Scientist: The target is a bacterial NAD(P)H-dependent oxidoreductase: MTDARKVLPEIVDSLNWRYATKKFDSEKKLDDETLEKLLEALRLSASSFGLQPWKFIVVSDPEIKKQLPAVSWGQMQPQDCSHLVVICRIAELDEAFVDKFLNASATTRGVTVDSLAPYSAMIKGFLSNSKDKETWAEKQCYIALGTLLTAAAHLGVDACPMEGFDAAAYDKILGLEKQGCHSVVICPVGYRASDDKYAQAPKVRFQAEDVIVRI

The starting nanobody, numbered sequentially along its chain, is: QVKLEESGGGSVQAGGSLRLSCAASGHLPDDYLMGWFRQVPGKEREGVARINSGDGDTWYADSVRDRFTISQDNAKNTVYLQMNSLKLEDTAIYYCTLVYFSGSSIPRPYAVWGQGTQVTVSS

Predicted starting complex, target first:
């Protein structure tokens, strides 16, 4: 390759190209390089405090995937996609989880955990005072979802974010209790089927002046 | 509002057959799924079979595959479940469902449930 960089798609073009894929081509899979780029982008998602109160379950086993339409209102995307990304919240947002994050922070920054004591107190105080930290963690999972959708579009990968699934059934089928997490939102990724009529549907967005206010 | 009218069901000996039907009326979207869930008293509902109104794609639970057949008559907005080779474990209340997913940015199902139809299989 010449010294010229690979041409990257323009961000607005990528976001216009993507849609909530209604039908995947079950014979087309992400190659390993593309999958790893997508998952790394997901892992780099921002979160409040940087606390990363999530776990990402990536399902590719066809025997597991075929169980999912029955608990997804008969939707086939969880089965027919290349990979199913299940975005989960951490089940117990306790002091041990915060300490795990602080230890990782100390190691990454090359400092002692004791030097992070003010930050520790801030995070633990927030969580102890929260009346619904599960909802807060779910909001963080949706930041990760947004990152995933944008990264997939940029890589030319189709994605369908879905809320219509039986979360308790997913947690059981996927063994998420033993992983210490609960499913929040799922996102099949793969490539659209050639006969997915929704690929040609115009996007519905409010006018910019209705939703973007400049001050 | 969408309404579902169920018919069929009843009692049959093991190895026998029954046919359920479910007619949808009201303002229907262009694309929806119709089918059946079943429930044994004291257990959660489980999906049995469904068909996509738009392309005719079907799905069957493993426990009924090759014994049950779902079909549709789109002119009447009606689906049928042919249940052959019935077993004792097929005894349940069968609920017709209609589920649709508008072309939203994050699909969210809307489900309409029928009143349920008893199917009893005896030895």
């Amino acid at each position: 390759m010449t010294d010229a960089r690979k041409v990257l798609p323009e961000i607005v073009d990528s976001l216009n190209w993507r849609y909530a894929t209604k039908k995947f081509d079950s014979e087309k899979k992400l190659d390993d390089e593309t999958l790893e780029k997508l998952l790394e982008a997901l892992r780099l998602s921002a979160s409040s405090f940087g606390l990363q109160p999530w776990k990402f379950i990536v399902v590719s086993d066809p025997e597991i995937k075929k169980q999912l339409p029955a608990v997804s209102w008969g939707q086939m995307q969880p089965q027919d996609c290349s990979h199913l990304v299940v975005i989960c919240r951490i089940a117990e947002l306790d002091e041990a989880f915060v300490d795990k994050f602080l230890n990782a922070s100390a190691t990454t920054r090359g400092v002692t955990v004791d030097s992070l004591a003010p930050y520790s107190a801030m995070i633990k105080g927030f969580l102890s005072n929260s009346k619904d930290k599960e909802t807060w963690a779910e909001k963080q999972c949706y930041i990760a979802l947004g990152t995933l959708l944008t990264a997939a579009a940029h890589l030319g990968v189709d994605a369908c974010p879905m809320e219509g699934f039986d979360a308790a059934a997913y947690d059981k089928i996927l063994g998420l209790e033993k992983q210490g997490c609960h499913s929040v939102v799922i996102c099949p990724v793969g490539y659209r089927a050639s006969d997915d009529k929704y690929a040609q549907a115009p996007k519905v967005r409010f006018q910019a002046e209705d939703v973007i206010v400049r001050i | 509002q969408v309404k579902l009218e169920e018919s069929g069901g009843g009692s049959v000996q093991a190895g026998g057959s029954l046919r359920l039907s479910c007619a949808a009326s009201g303002h229907l979207p262009d694309d929806y799924l119709m089918g059946w869930f079943r429930q044994v008293p004291g257990k959660e509902r489980e999906g049995v079979a469904r068909i996509n109104s738009g392309d005719g794609d079907t799905w069957y639970a493993d426990s009924v595959r090759d014994r049950f057949t779902i079909s549709q008559d789109n002119a009447k907005n009606t689906v049928y479940l042919q249940m052959n080779s019935l077993k004792l474990e097929d005894t349940a209340i069968y609920y017709c469902t209609l589920v649709y997913f508008s072309g939203s940015s994050i699909p969210r199902p809307y489900a309409v449930w029928g009143q349920g139809t008893q199917v009893t299989v005896s030895s």

All structures and binding effects here are computed, not measured.

What does P107→N do in the nanobody's CDR3?

Colleague: That design ranks higher and becomes the running best. Proline rested against target A20 and C160. Asparagine keeps C160, adds M162 and hydrogen-bonds to Q75, while its backbone pairs with those of target P161 and E163. Proline has no backbone NH to donate, so replacing it plausibly lets the two loops knit together. Binder L33 loses its packing with target G74.

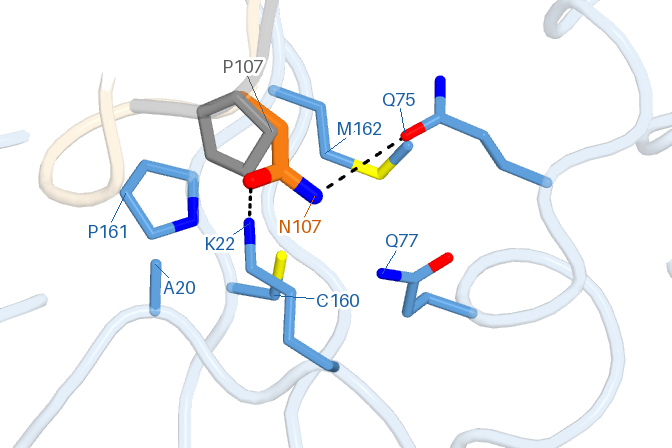
P107→N near target Q75, C160, P161 and M162, with the old side chain gray, the new one orange and target residues blue. Dashes in these pictures mark polar contacts in a single prediction; a bond that most other predictions lack is treated as absent in the text.

Scientist: Keeping N107, what about R108→Y with P109→G, just along the loop?

Colleague: The modelled interaction gets weaker. Tyrosine still lies against target E163 but cannot make arginine's salt bridge, and glycine only grazes W73 and G164, where proline sat snugly. Binder I106 also loses target M162. New contacts, from binder G47 to target A70 and binder F101 to target K22, apparently don't compensate. Either swap could be responsible.

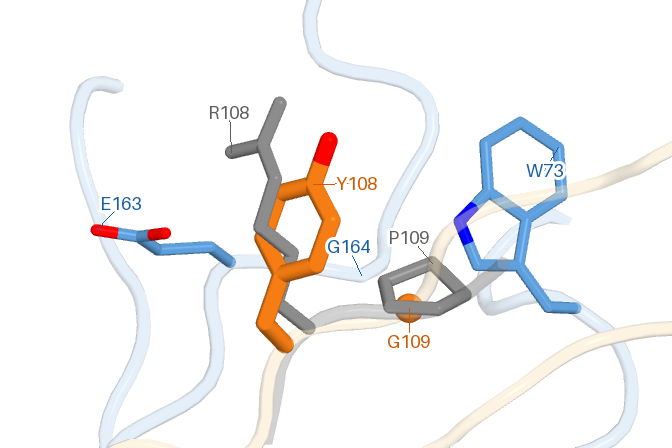
R108→Y and P109→G with target W73, E163 and G164.

Scientist: And D57→E in CDR2, together with G103→L in CDR3?

Colleague: The ranking is about the same, so neither is kept. The longer glutamate loses aspartate's salt bridge to target K23. Leucine settles against target Y198, whereas glycine only brushed K22. A loss and a gain may be cancelling.

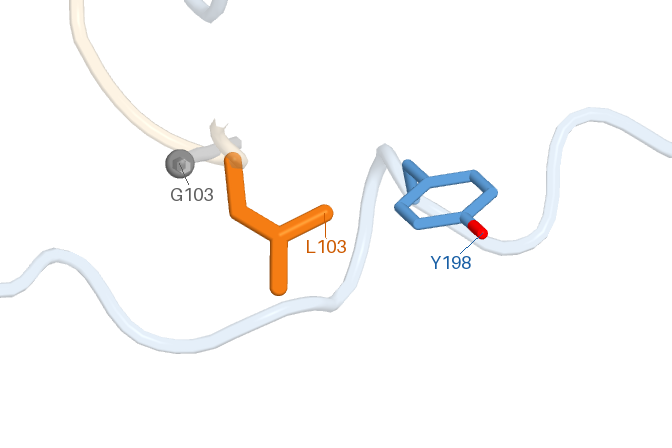
G103→L beside target Y198, with the old binder laid onto the new pose.

Scientist: Suppose position 107 takes a negative charge, with N107→D.

Colleague: That is expected to hurt. Aspartate gains a salt bridge to target K22 and extends the backbone pairing to G164, but gives up the Q75 hydrogen bond and the C160 contact. Binder R108 also packs less against target E163. I infer that a neutral amide suits this spot better, perhaps because a charge is costly to shield from water.

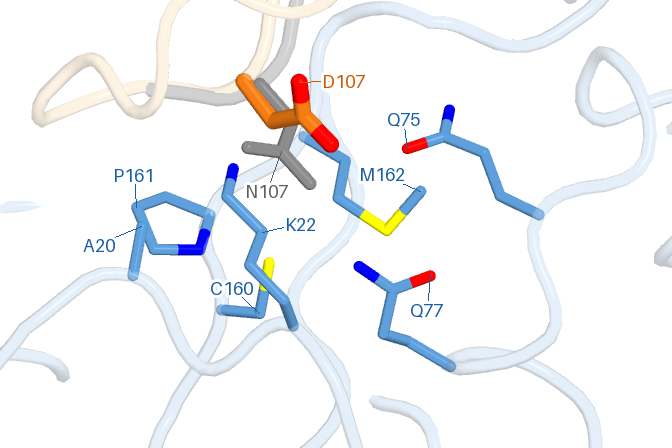
N107→D among target K22, Q75, C160, P161 and M162.

Scientist: How does L33→Y fare in CDR1?

Colleague: It makes no real difference to the ranking. Leucine skims target W73, G74 and Q75, and tyrosine merely skims the first two. Binder F101 picks up contact with W73, but the new ring finds no close partner of its own. Leucine stays.

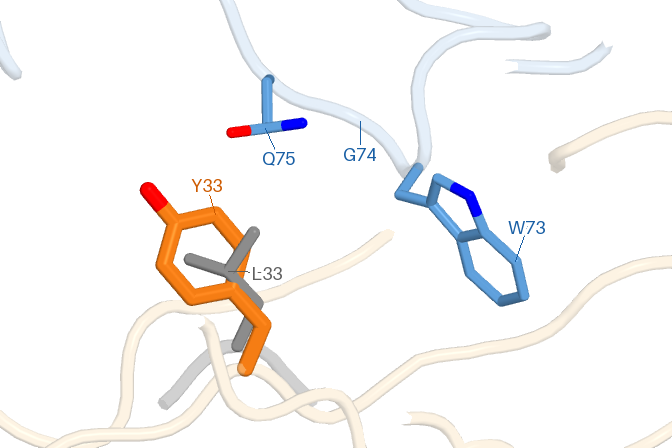
L33→Y near target W73, G74 and Q75.

Scientist: What happens with P109→R in CDR3?

Colleague: It ranks far lower. Proline fitted against target W73 and G164, and with arginine the complex has no reliable predicted arrangement, so I can't describe new contacts. A long, charged side chain is probably too much for that close fit.

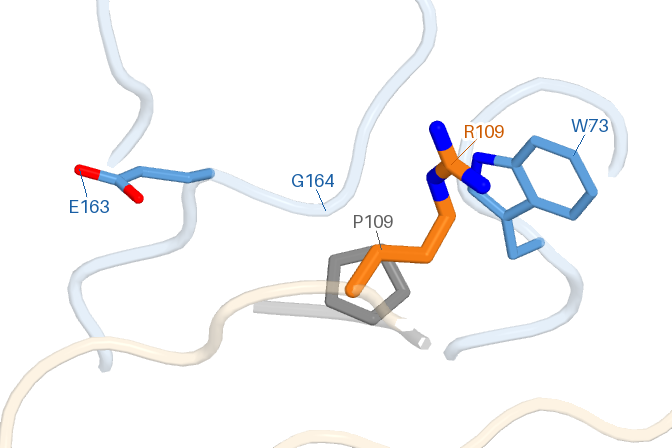
P109→R with target W73, E163 and G164.

Scientist: Take W59→Y in CDR2 alongside S105→F in CDR3.

Colleague: Together they weaken the modelled interaction. Tryptophan covered target P69, A70 and M76, while the smaller tyrosine holds only A70. Phenylalanine stays at the fringe of target A20 and P161, much as serine did. Lost coverage at 59 is a plausible cause, though the pair doesn't isolate it.

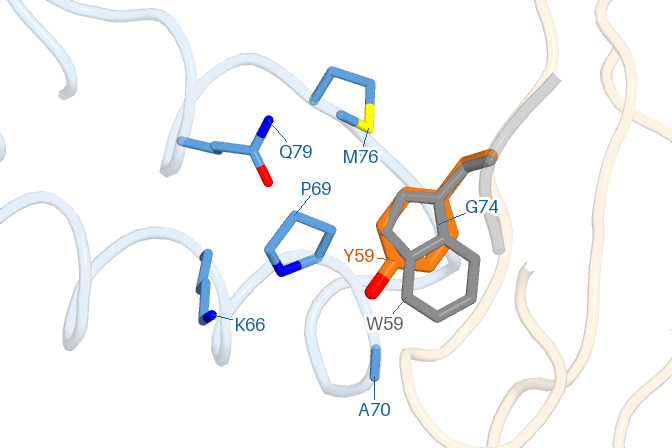
W59→Y near target P69, A70 and M76.

Scientist: What if I106→G removes that CDR3 side chain?

Colleague: The design drops far down the ranking. Isoleucine nestled against target P161, M162 and E163, and without it the nanobody cannot be placed with confidence. Glycine offers no hydrophobic bulk and makes a loop more flexible, so this probably removes an anchor.

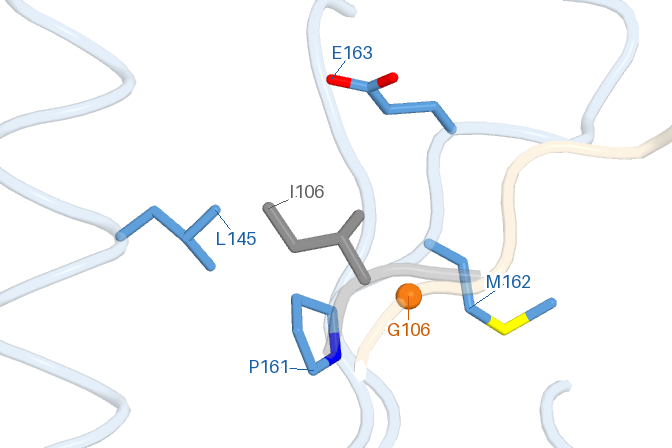
I106→G with target L145, P161, M162 and E163.

Scientist: How about D31→N in CDR1, combined with N107→R?

Colleague: This pair ranks lower. Binder D31 lay against target Y198 and hydrogen-bonded to it, whereas asparagine finds no lasting partner. Arginine at 107 preserves the Q75 hydrogen bond and the backbone pairing but trades M162 for A20, and binder I106 loses M162 too. With losses at both sites, I can't apportion the blame.

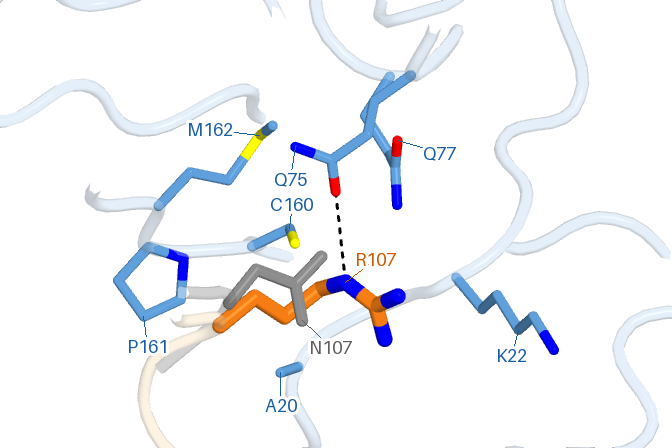
N107→R among target A20, Q75, C160, P161 and M162.

Scientist: Back in CDR2, what does W59→D do by itself?

Colleague: The modelled interaction weakens. Aspartate doesn't engage the patch of target P69, A70 and M76 that tryptophan covered. Binder R50 also loses its hydrogen bond to the backbone of target G74, although binder L33 regains contact there. This largely nonpolar patch seems to prefer a broad ring, which fits the tyrosine design too.

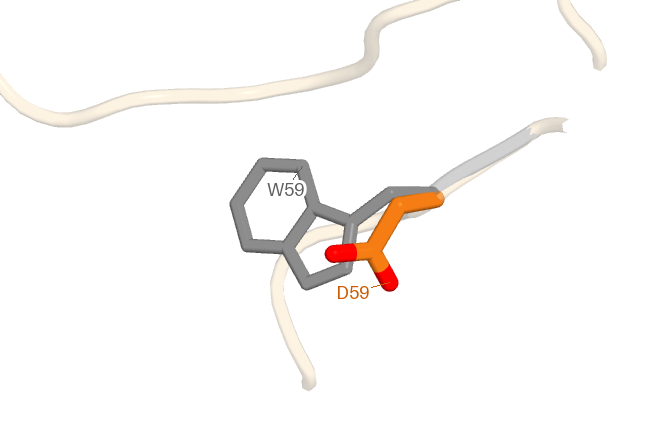
W59→D, with the old binder laid onto the new pose and no target residue close enough to draw.

Scientist: And I106→V in CDR3?

Colleague: It ranks level with the running best, so isoleucine remains. Valine meets the same target residues, P161, M162 and E163. Set beside glycine, this suggests that a branched hydrophobic side chain matters, while isoleucine's extra carbon adds little.

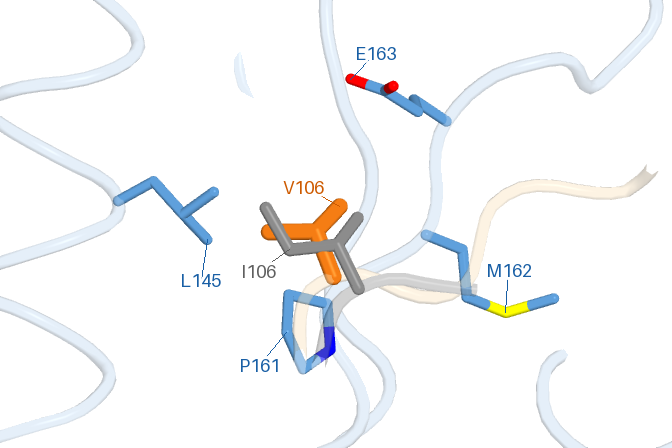
I106→V with target L145, P161, M162 and E163.

Scientist: Where does F101→I, also in CDR3, come out?

Colleague: Higher, and it joins N107 in the running best. Both phenylalanine and isoleucine lean on target Q75, so the contacts don't explain the gain. The aromatic ring appears unnecessary here.

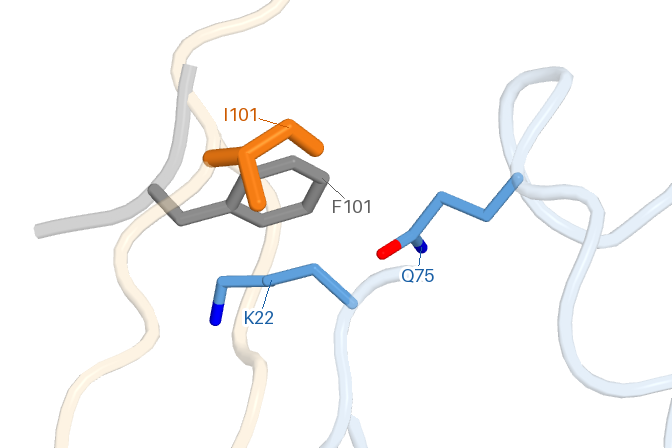
F101→I near target K22 and Q75.

Scientist: What do N52→D and G54→L do together in CDR2?

Colleague: They are expected to help, and both go into the running best. Neither original residue had a persistent contact with the target. Now aspartate forms a salt bridge with target K22, and leucine lies against K197. Lysine offers both a charged tip and a hydrocarbon stem, so each swap makes chemical sense, but their shares can't be separated.

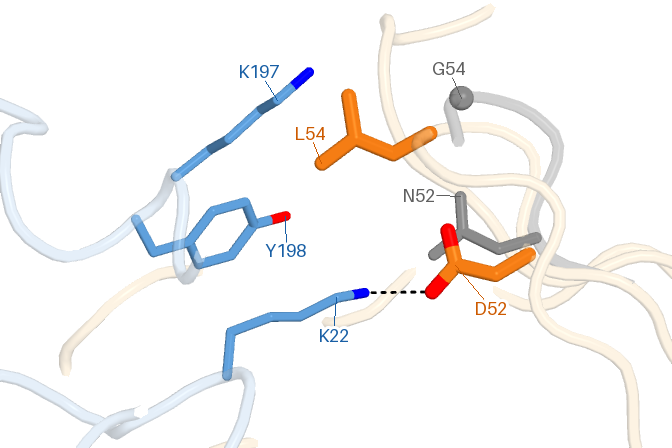
N52→D and G54→L with target K22, K197 and Y198.

Scientist: What about two charges in CDR3, S104→K and I106→E?

Colleague: That design ranks much lower. Serine only brushed target A20, while isoleucine was seated against P161, M162 and E163. The variant has no dependable predicted placement. I suspect the glutamate, which puts an acid in a hydrophobic position beside target E163, but the lysine may contribute.

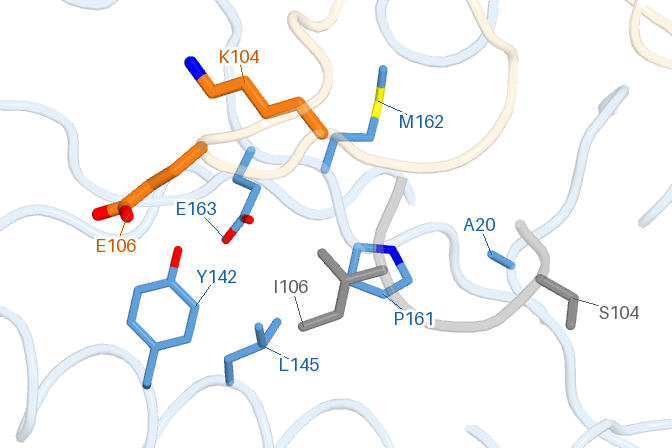
S104→K and I106→E near target A20, P161, M162 and E163, with the variant laid onto the earlier design's pose.

Scientist: Consider R50→K in CDR2 with P109→T in CDR3.

Colleague: The modelled interaction is essentially unchanged, and neither swap is carried forward. Lysine loses arginine's hydrogen bond to the backbone of target G74. Threonine keeps proline's contacts with W73 and G164 and adds a hydrogen bond to W73. Binder I101, N107 and R108 each lose some packing. Position 109 thus seems able to take another compact residue, at least in this pairing.

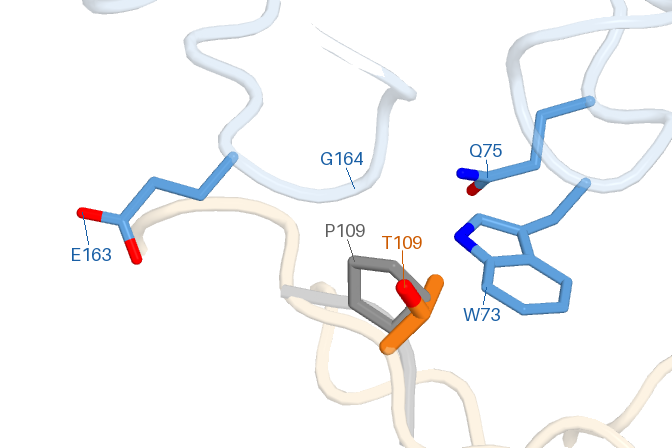
P109→T with target W73, Q75, E163 and G164.

Scientist: What does R108→V do on its own?

Colleague: It is expected to hurt badly. Valine still touches target E163, but the salt bridge is gone, and binder I106 loses target M162. The design with tyrosine at 108 shared both losses, so arginine's charge probably matters and may also steady the neighbouring loop. The contacts don't explain why this drop is larger.

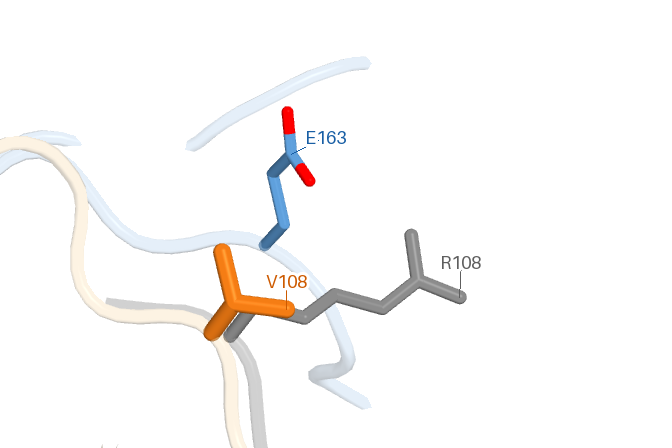
R108→V beside target E163.

Scientist: And L33→M in CDR1, paired with S104→N in CDR3?

Colleague: The modelled interaction gets stronger, and both swaps enter the running best. Methionine reaches firmly onto target W73, which leucine and tyrosine only skimmed, perhaps because its unbranched chain can bend to fit. Asparagine adds light contact with target P202 through R205 to serine's brush with A20. Meanwhile binder W59 loses target M76, and binder P109 loses target G164. Neither swap can take the credit alone.

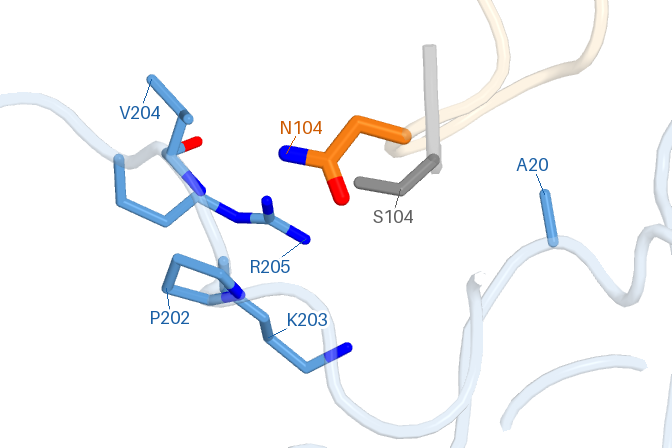
S104→N near target A20 and P202 through R205.

Scientist: Which design is best overall?

Colleague: That one, which ranks far higher than the start and has a confidently predicted interface. It carries L33→M, N52→D, G54→L, F101→I, S104→N and P107→N.

Its sequence is: QVKLEESGGGSVQAGGSLRLSCAASGHLPDDYMMGWFRQVPGKEREGVARIDSLDGDTWYADSVRDRFTISQDNAKNTVYLQMNSLKLEDTAIYYCTLVYISGNSINRPYAVWGQGTQVTVSS

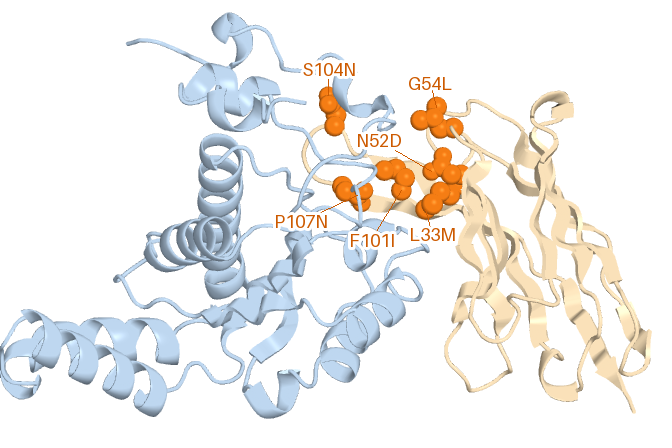
The whole final complex, with the target pale blue, the binder pale orange and side chains that differ from the start as orange spheres.

Scientist: So what does this target want from a binder?

Colleague: The predictions favor a CDR3 fitted closely to the target loop from C160 to G164. That means a branched hydrophobic residue at binder 106, isoleucine or valine. At 107 they favor asparagine, hydrogen-bonded to target Q75 and paired backbone to backbone with the loop. Position 108 does best with arginine, facing target E163, and 109 with something compact, such as proline.

They also favor nonpolar cover for target W73, supplied by binder M33, F37, V99, P109, A111 and W113. Nearby, binder W59 lies over target A70 and G74, and binder R50 hydrogen-bonds to the G74 backbone. Isoleucine is preferred to phenylalanine at binder 101, for unclear reasons.

In the final model, acidic residues meet the target's lysines: binder D31 and D52 pair with K22, and D57 with K23. Binder L54 rests against target K197, and binder S105 hydrogen-bonds to target R205. One possible liability, never varied, is binder E44 sitting near the like charge of target D166.

The predictions argue against removing the side chain at 106, losing arginine at 108, putting arginine at 109, or placing aspartate at 59 or 107. Charged residues at 106 and 107 otherwise appear only in paired swaps, but those rank lower too. A new salt bridge is not enough in itself, and seems most promising where it leaves the existing fit intact.